Student: How does an antibody grip a surface that mixes acidic and basic side chains with aromatic and aliphatic ones? That is the problem at this site on an HNH domain-containing protein from Bacillaceae.

The target sequence is: MAAIPKPNHKRRVPKRVNRGKFNKETREKVNDRDRGLCQQCGQVGTEVHHVMFKSRGGRGVFTNALTLCNGCHIQVHKDNELADYWIDVYTDRYGPNFYKDEWDLR

The starting antibody Fv is: VH: EVQLLESGGGLVQPGGSLRLSCAASGLNSKYMDSTWVRQAPGKGLEWVSGINGYSGSTYYADSVKGRFTISRDNSKNTLYLQMNSLRAEDTAVYYCAKSYQPGIPFRYWGQGTLVTVSS VL: DIQMTQSPSSLSASVGDRVTITCRSSQGISSFLAWYQQKPEKAPQSLIYAADSLESGVPSRFSGSGSGTDFTLTISNLQPEDFATYYCQQNYSYPWTFGGGTKVEIK

Computed backbone of the complex, before any changes:
């Protein structure tokens, strides 16, 4: 939770689709963290993967983002054991709510 | 709680063989970057060998290439190092070390197992 | 292979001192540089990854900096438990290689 703005009646709950997308600021932070490299194989990263899938409630937050190359991104979507491994890694690193945003945590 | 436990060290004559094991508990190490790192008495750390969890590719330091073989059994969550044609300069404490991915430091270490190669 | 040159090989310092350890790589490694602490008769422990990011649970008196070929580890306000040997390691390409170590001693 960043600095709290003044009370403001205009803060709206984002639409469900928008809550799953990684915005520009988040993508920049993730690229910086991941050094532009695929975190599975070490090749140049080209995609930002939702560690908890969007279809399962994964949000577009920094702590749910993982830089992958295209081949590794395909692999993680095909292999449930590998997808679960990354969930375990991120749970260890960021806690069990790593894929949730402020609206989930109210 | 994560633990790595090495075993298989001991005293062996030059030219002999040993097989080291590293049993992991508290984590599934199938996809981890798994390595052996050694430290000769009074000396620094030397990376010896590694296996990539995603590809299964194996890598070796030049000093051991052709003599040592890294392998694993994911069903037993265990890493191995087969050491053949041992030399006096292979004398060291051998550590099992693992990281979540390539490019990240080794977060988990065992306590080490001593290999002594002496006549 | 990427060679890692660490200096000094040893240093003596007092509790409360600020110490700086340097590590240089034989070629560019971006920020793929880690620092480890090893106490006598113990396995190494990770301190810093990605040149400047502290591992969880590492005191803030430890800091890392640098990119490319020149890296530093700084310990501010040295404590009794910080007397140990420190190693850098590159994680840029296989084989992963370590620096020669820096022994930090009380005096």
């Amino acid at each position: 939770m960043a600095a709290i703005p003044k009370p403001n009646h205009k803060r709206r709950v984002p639409k469900r689709v928008n809550r799953g997308k990684f915005n520009k600021e988040t993508r920049e932070k993730v690229n910086d963290r991941d050094r532009g490299l695929c975190q599975q194989c070490g090749q140049v990263g080209t995609e930002v993967h939702h560690v908890m899938f969007k279809s399962r409630g994964g949000r577009g937050v920094f702590t749910n983002a993982l830089t992958l190359c295209n081949g590794c991104h395909i692999q993680v979507h095909k292999d449930n054991e590998l997808a679960d491994y990354w969930i375990d890694v991120y749970t260890d690193r960021y806690g069990p709510n790593f894929y949730k945003d402020e609206w989930d945590l109210r | 709680e994560v633990q790595l436990l090495e075993s298989g060290g001991g005293l062996v004559q030059p030219g002999g063989s040993l097989r080291l094991s590293c049993a992991a508990s508290g984590l599934n190490s199938k996809y981890m970057d798994s390595t052996w790192v050694r430290q000769a008495p009074g000396k620094g750390l030397e990376w010896v060998s590694g296996i990539n969890g995603y590809s299964g590719s194996t890598y070796y330091a030049d000093s051991v290439k052709g003599r040592f073989t890294i392998s694993r059994d994911n069903s037993k969550n265990t890493l191995y190092l087969q050491m053949n044609s041992l030399r006096a300069e292979d004398t060291a404490v051998y550590y099992c070390a693992k990281s979540y991915q390539p490019g990240i430091p080794f977060r988990y270490w065992g306590q080490g197992t001593l290999v002594t190669v002496s006549s | 292979d990427i060679q890692m040159t660490q200096s000094p090989s040893s240093l003596s310092a007092s509790v409360g001192d600020r110490v700086t350890i340097t590590c240089r790589s034989s070629q560019g490694i971006s920020s793929f540089l880690a620092w480890y602490q090893q106490k006598p008769e113990k396995a190494p422990q990770s301190l810093i990854y990605a040149a400047d990011s502290l591992e969880s649970g590492v005191p803030s008196r430890f800091s890392g900096s640098g990119s490319g070929t020149d890296f530093t580890l700084t310990i501010s306000n040295l404590q009794p438990e910080d007397f140990a040997t420190y190693y850098c390691q590159q994680n840029y390409s296989y084989p992963w290689t370590f620096g020669g170590g820096t022994k930090v001693e009380i005096k």

Tutor: It has to complement the charges while covering the nonpolar patches. All structures and binding effects here are model predictions, and experiments might show something different. H: and L: mark the antibody's heavy and light chains, target residues have no prefix, and numbering is sequential along each chain.

Student: What does H:I104→D/L:E55→I do?

Tutor: Predicted affinity is much higher, and this mutant becomes the working design. In CDR-H3, the isoleucine has no stable target contact, whereas aspartate forms a salt bridge with R93. Position L:55, in CDR-L2, makes no lasting contact either way. The new charge pair is a plausible cause, but the two substitutions share the credit.

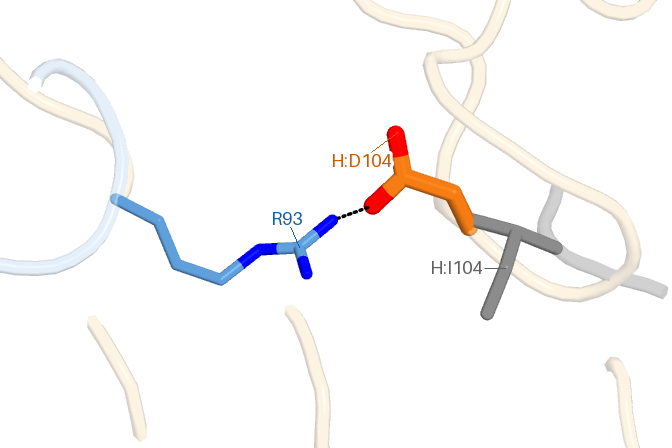
H:I104→D beside R93, with the old side chain gray, the new one orange and the target blue. Only one of the repeated predictions is pictured each time, with dashes for its possible hydrogen bonds; only those that persist from model to model count as bonds in the text.

Student: What about L:S31→D/L:N91→T?

Tutor: Predicted affinity is lower, so neither is kept. L:N91 in CDR-L3 has a backbone hydrogen bond with R35, which threonine only grazes. Position L:31 in CDR-L1 has no steady contact before or after. The lost bond may matter, but this pair cannot show that.

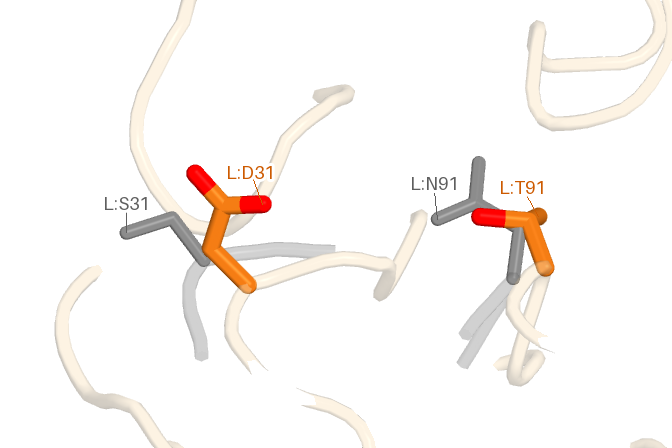
L:N91→T and L:S31→D, with no target residue near enough to draw.

Student: And L:S31→D alone?

Tutor: It gives much lower predicted affinity, so the threonine is not needed for a loss. Neither serine nor aspartate engages the target. A hydrogen bond from H:Y31 to E81 disappears elsewhere, but the local contacts offer no explanation.

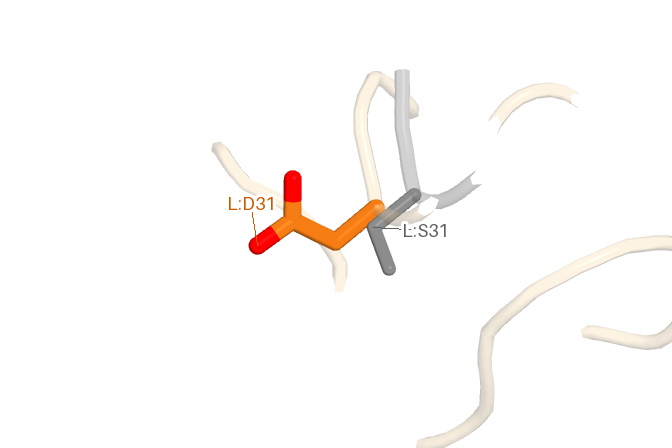
L:S31→D, with no target residue within drawing range.

Student: How does H:P102→I/L:Y49→N fare?

Tutor: Predicted affinity comes out lower. In CDR-H3, proline merely brushes R35, Q39 and Q40, while isoleucine lies against Q39 and C41 and makes a backbone hydrogen bond with R35. However, the framework residue L:Y49 rests on R93, and asparagine does not. Losing that ring, or proline's rigidity, may outweigh the new contacts.

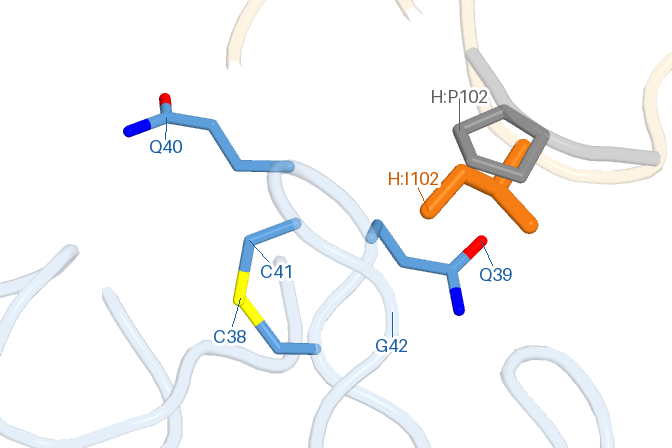
H:P102→I with C38, Q39, Q40, C41 and G42.

Student: What happens with H:Y54→N/L:N91→Y?

Tutor: This pair lowers predicted affinity. H:Y54 in CDR-H2 spreads across Q40, C41, C72, Q75 and L82. Asparagine reaches only Q40, hydrogen-bonding to its backbone. Tyrosine at L:91 loses the backbone bond with R35, although H:G103 gains one. The smaller footprint at H:54 may be costly, but its effect is not isolated.

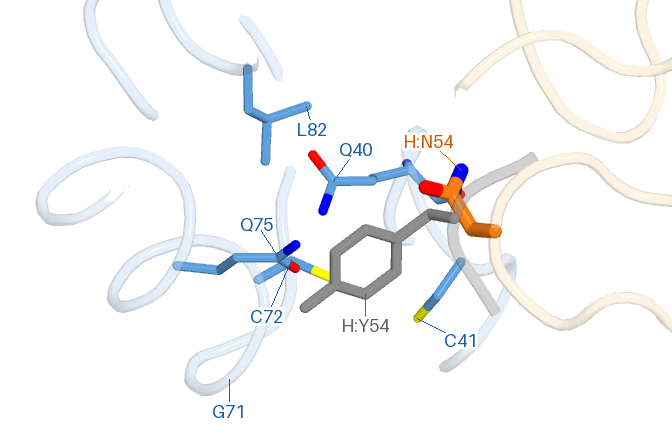
H:Y54→N with Q40, C41, G71, C72, Q75 and L82.

Student: What does H:D104→N show?

Tutor: Predicted affinity is lower, and the aspartate stays. Asparagine is similar in size but neutral, and the salt bridge to R93 goes with nothing replacing it at that position. H:Y100 also loses its hydrogen bond to D92 as nearby contacts shift. For a side chain this small, charge appears to matter.

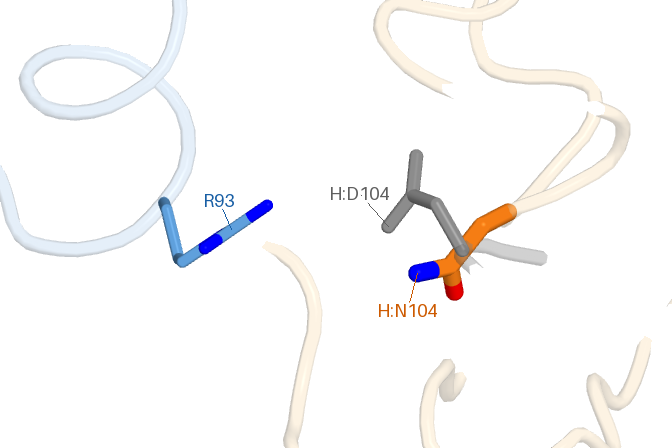
H:D104→N beside R93.

Student: And H:Y31→F?

Tutor: Predicted affinity is higher, making this the working design. In CDR-H1, tyrosine hydrogen-bonds to D79 and E81 and lies against E81, L82 and Y85. Phenylalanine keeps that packing without the bonds. Perhaps the hydroxyl's bonds do not repay the cost of stripping water from it and the acids.

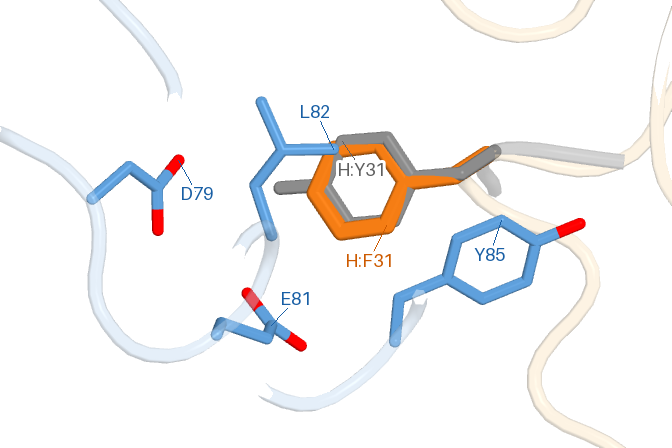
H:Y31→F with D79, E81, L82 and Y85.

Student: What comes of H:Y100→Q?

Tutor: A large drop in predicted affinity. This CDR-H3 tyrosine covers V89 and D92, hydrogen-bonds to D92 and makes a backbone bond with Y85. Glutamine retains the Y85 and V89 contacts but lets go of D92, and neighbouring H:Q101 loses its bond to R93. A flexible amide seems a poor replacement for the rigid ring and its hydroxyl.

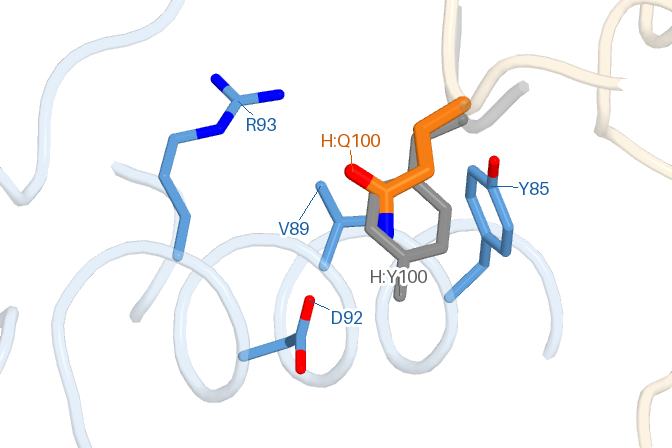
H:Y100→Q with Y85, V89, D92 and R93.

Student: How about H:Q101→A?

Tutor: With alanine, predicted affinity is lower. The glutamine in CDR-H3 hydrogen-bonds to Q39 and R93 while nestling against Q39 and W86. Alanine scarcely reaches any of them, suggesting that this spot needs both length and a polar tip.

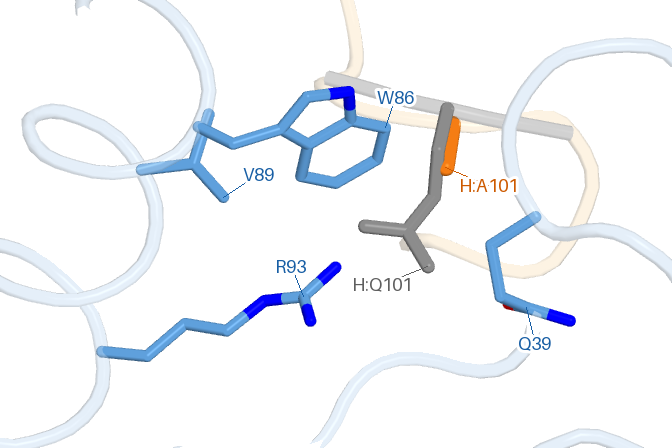
H:Q101→A with Q39, W86, V89 and R93.

Student: What is the result for H:M32→I/L:Y92→D?

Tutor: Predicted affinity is far lower. Both methionine and isoleucine at H:32, in CDR-H1, touch Y85. At L:92, in CDR-L3, aspartate preserves the backbone bond with R35 but loses tyrosine's packing and forms no salt bridge. Arginine can stack against aromatic rings, so that loss is a plausible cause, though the branched isoleucine could also contribute.

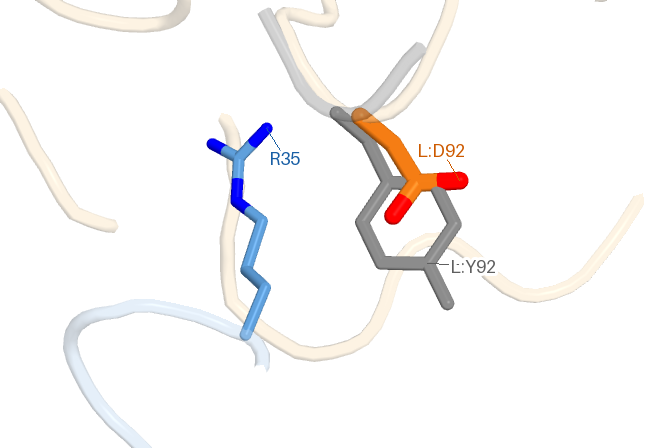
L:Y92→D beside R35.

Student: And H:Y100→M?

Tutor: Here predicted affinity is much lower. Methionine keeps the backbone bond with Y85 and lies against Y85 and V89, but drops both contacts with D92. H:Q101 also stops packing against Q39. Polar and nonpolar replacements thus share the loss of D92, which points to tyrosine's hold on it.

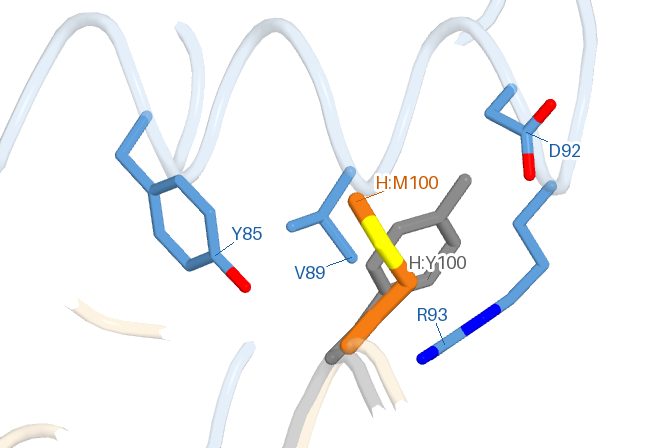
H:Y100→M with Y85, V89, D92 and R93.

Student: What does H:K30→R/L:Y49→V give?

Tutor: Sharply lower predicted affinity. Lysine in CDR-H1 forms a salt bridge with E81, and arginine pairs with both D79 and E81. At L:49, tyrosine and valine alike only skim R93 in this comparison. Yet H:Q101 and H:D104 both lose their bonds to R93. That disruption may explain the drop, though either substitution could cause it.

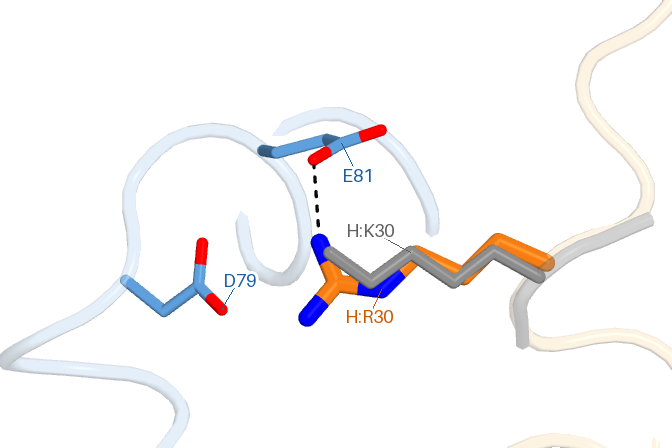
H:K30→R with D79 and E81.

Student: What about H:D104→W?

Tutor: Predicted affinity is essentially unchanged, so the working design keeps aspartate. Tryptophan gives up the salt bridge but lies against R33 and R93 and hydrogen-bonds to Q39. Its broad ring apparently compensates for the missing charge, which the small asparagine cannot do.

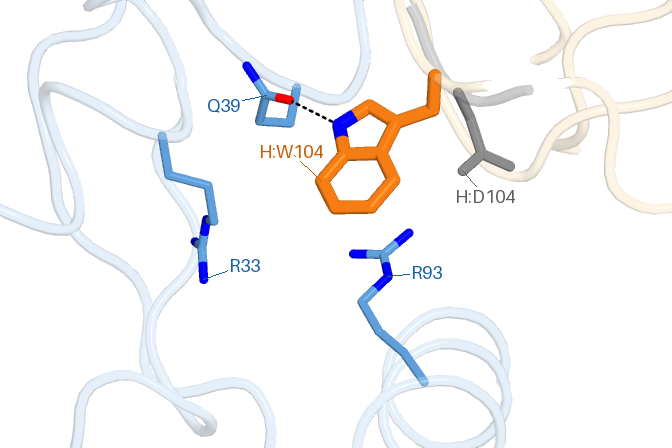
H:D104→W with R33, Q39 and R93.

Student: And H:K30→V?

Tutor: Predicted affinity is higher, and valine joins the working design. The salt bridge to E81 disappears and valine makes no stable target contact, so the contacts do not explain the gain. Possibly lysine's bridge is worth less than the cost of desolvating and ordering its long side chain.

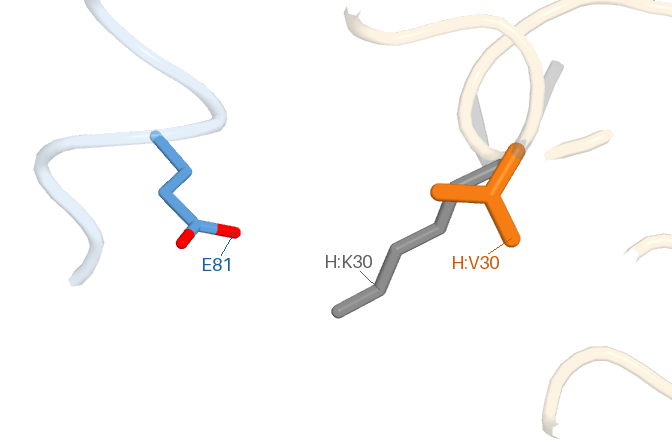
H:K30→V beside E81.

Student: What does L:S31→D do in this background?

Tutor: Predicted affinity is lower again, so serine stays. The position still has no steady target contact. Elsewhere, H:N52 gains contact with C41 and L:N91 gains a backbone bond with R35, leaving the loss unexplained.

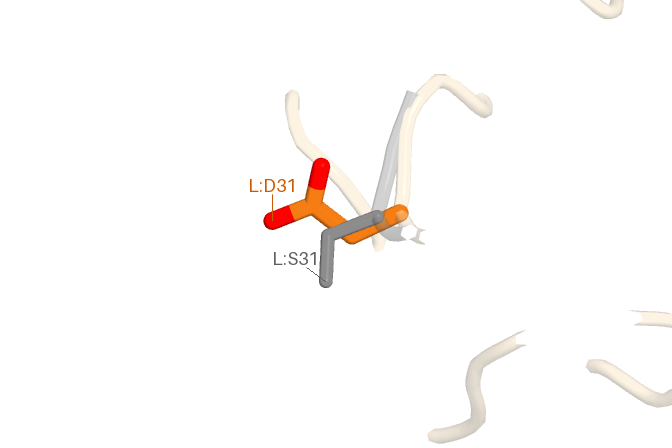
L:S31→D, with no target residue close enough to show.

Student: Which design is best overall?

Tutor: The one carrying H:K30→V/H:Y31→F/H:I104→D/L:E55→I. Its predicted affinity is much higher than the starting design's, and its interface is modelled with confidence.

Its sequence is: VH: EVQLLESGGGLVQPGGSLRLSCAASGLNSVFMDSTWVRQAPGKGLEWVSGINGYSGSTYYADSVKGRFTISRDNSKNTLYLQMNSLRAEDTAVYYCAKSYQPGDPFRYWGQGTLVTVSS VL: DIQMTQSPSSLSASVGDRVTITCRSSQGISSFLAWYQQKPEKAPQSLIYAADSLISGVPSRFSGSGSGTDFTLTISNLQPEDFATYYCQQNYSYPWTFGGGTKVEIK

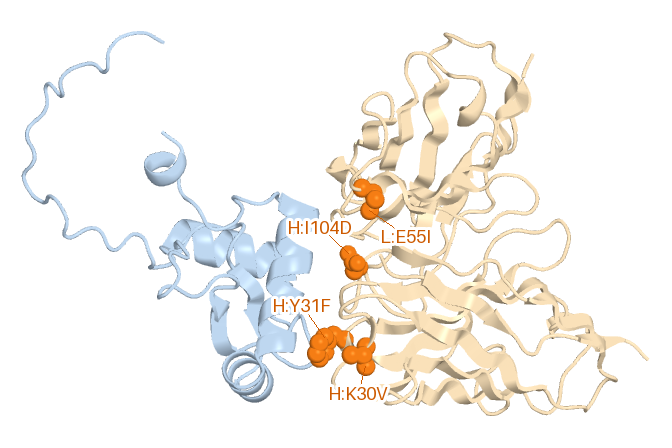
The final complex, with the target pale blue, the binder pale orange and the side chains that differ from the start as orange spheres.

Student: So what does this target want from a binder?

Tutor: The predictions favor a CDR-H3 that holds the helical surface from Y85 to R93. That means tyrosine at H:100 to cover V89 and bond to D92, and a long polar glutamine at H:101 to link Q39 and R93. At H:104, they favor aspartate to pair with R93, or equally tryptophan to lie against it. Against E81, L82 and Y85, they prefer phenylalanine to tyrosine at H:31, with valine rather than lysine beside it at H:30.

The rings of H:Y54, over Q40, C72 and Q75, and L:Y92, against R35, also seem worth keeping, as does L:Y49, although each is replaced only as part of a pair.

The predictions argue against aspartate at L:31, asparagine at H:104, flexible replacements at H:100 and trimming H:101. They also discourage adding polar bonds for their own sake: those to D79 and E81 appear dispensable, while the contacts with D92 and R93 are the ones to protect.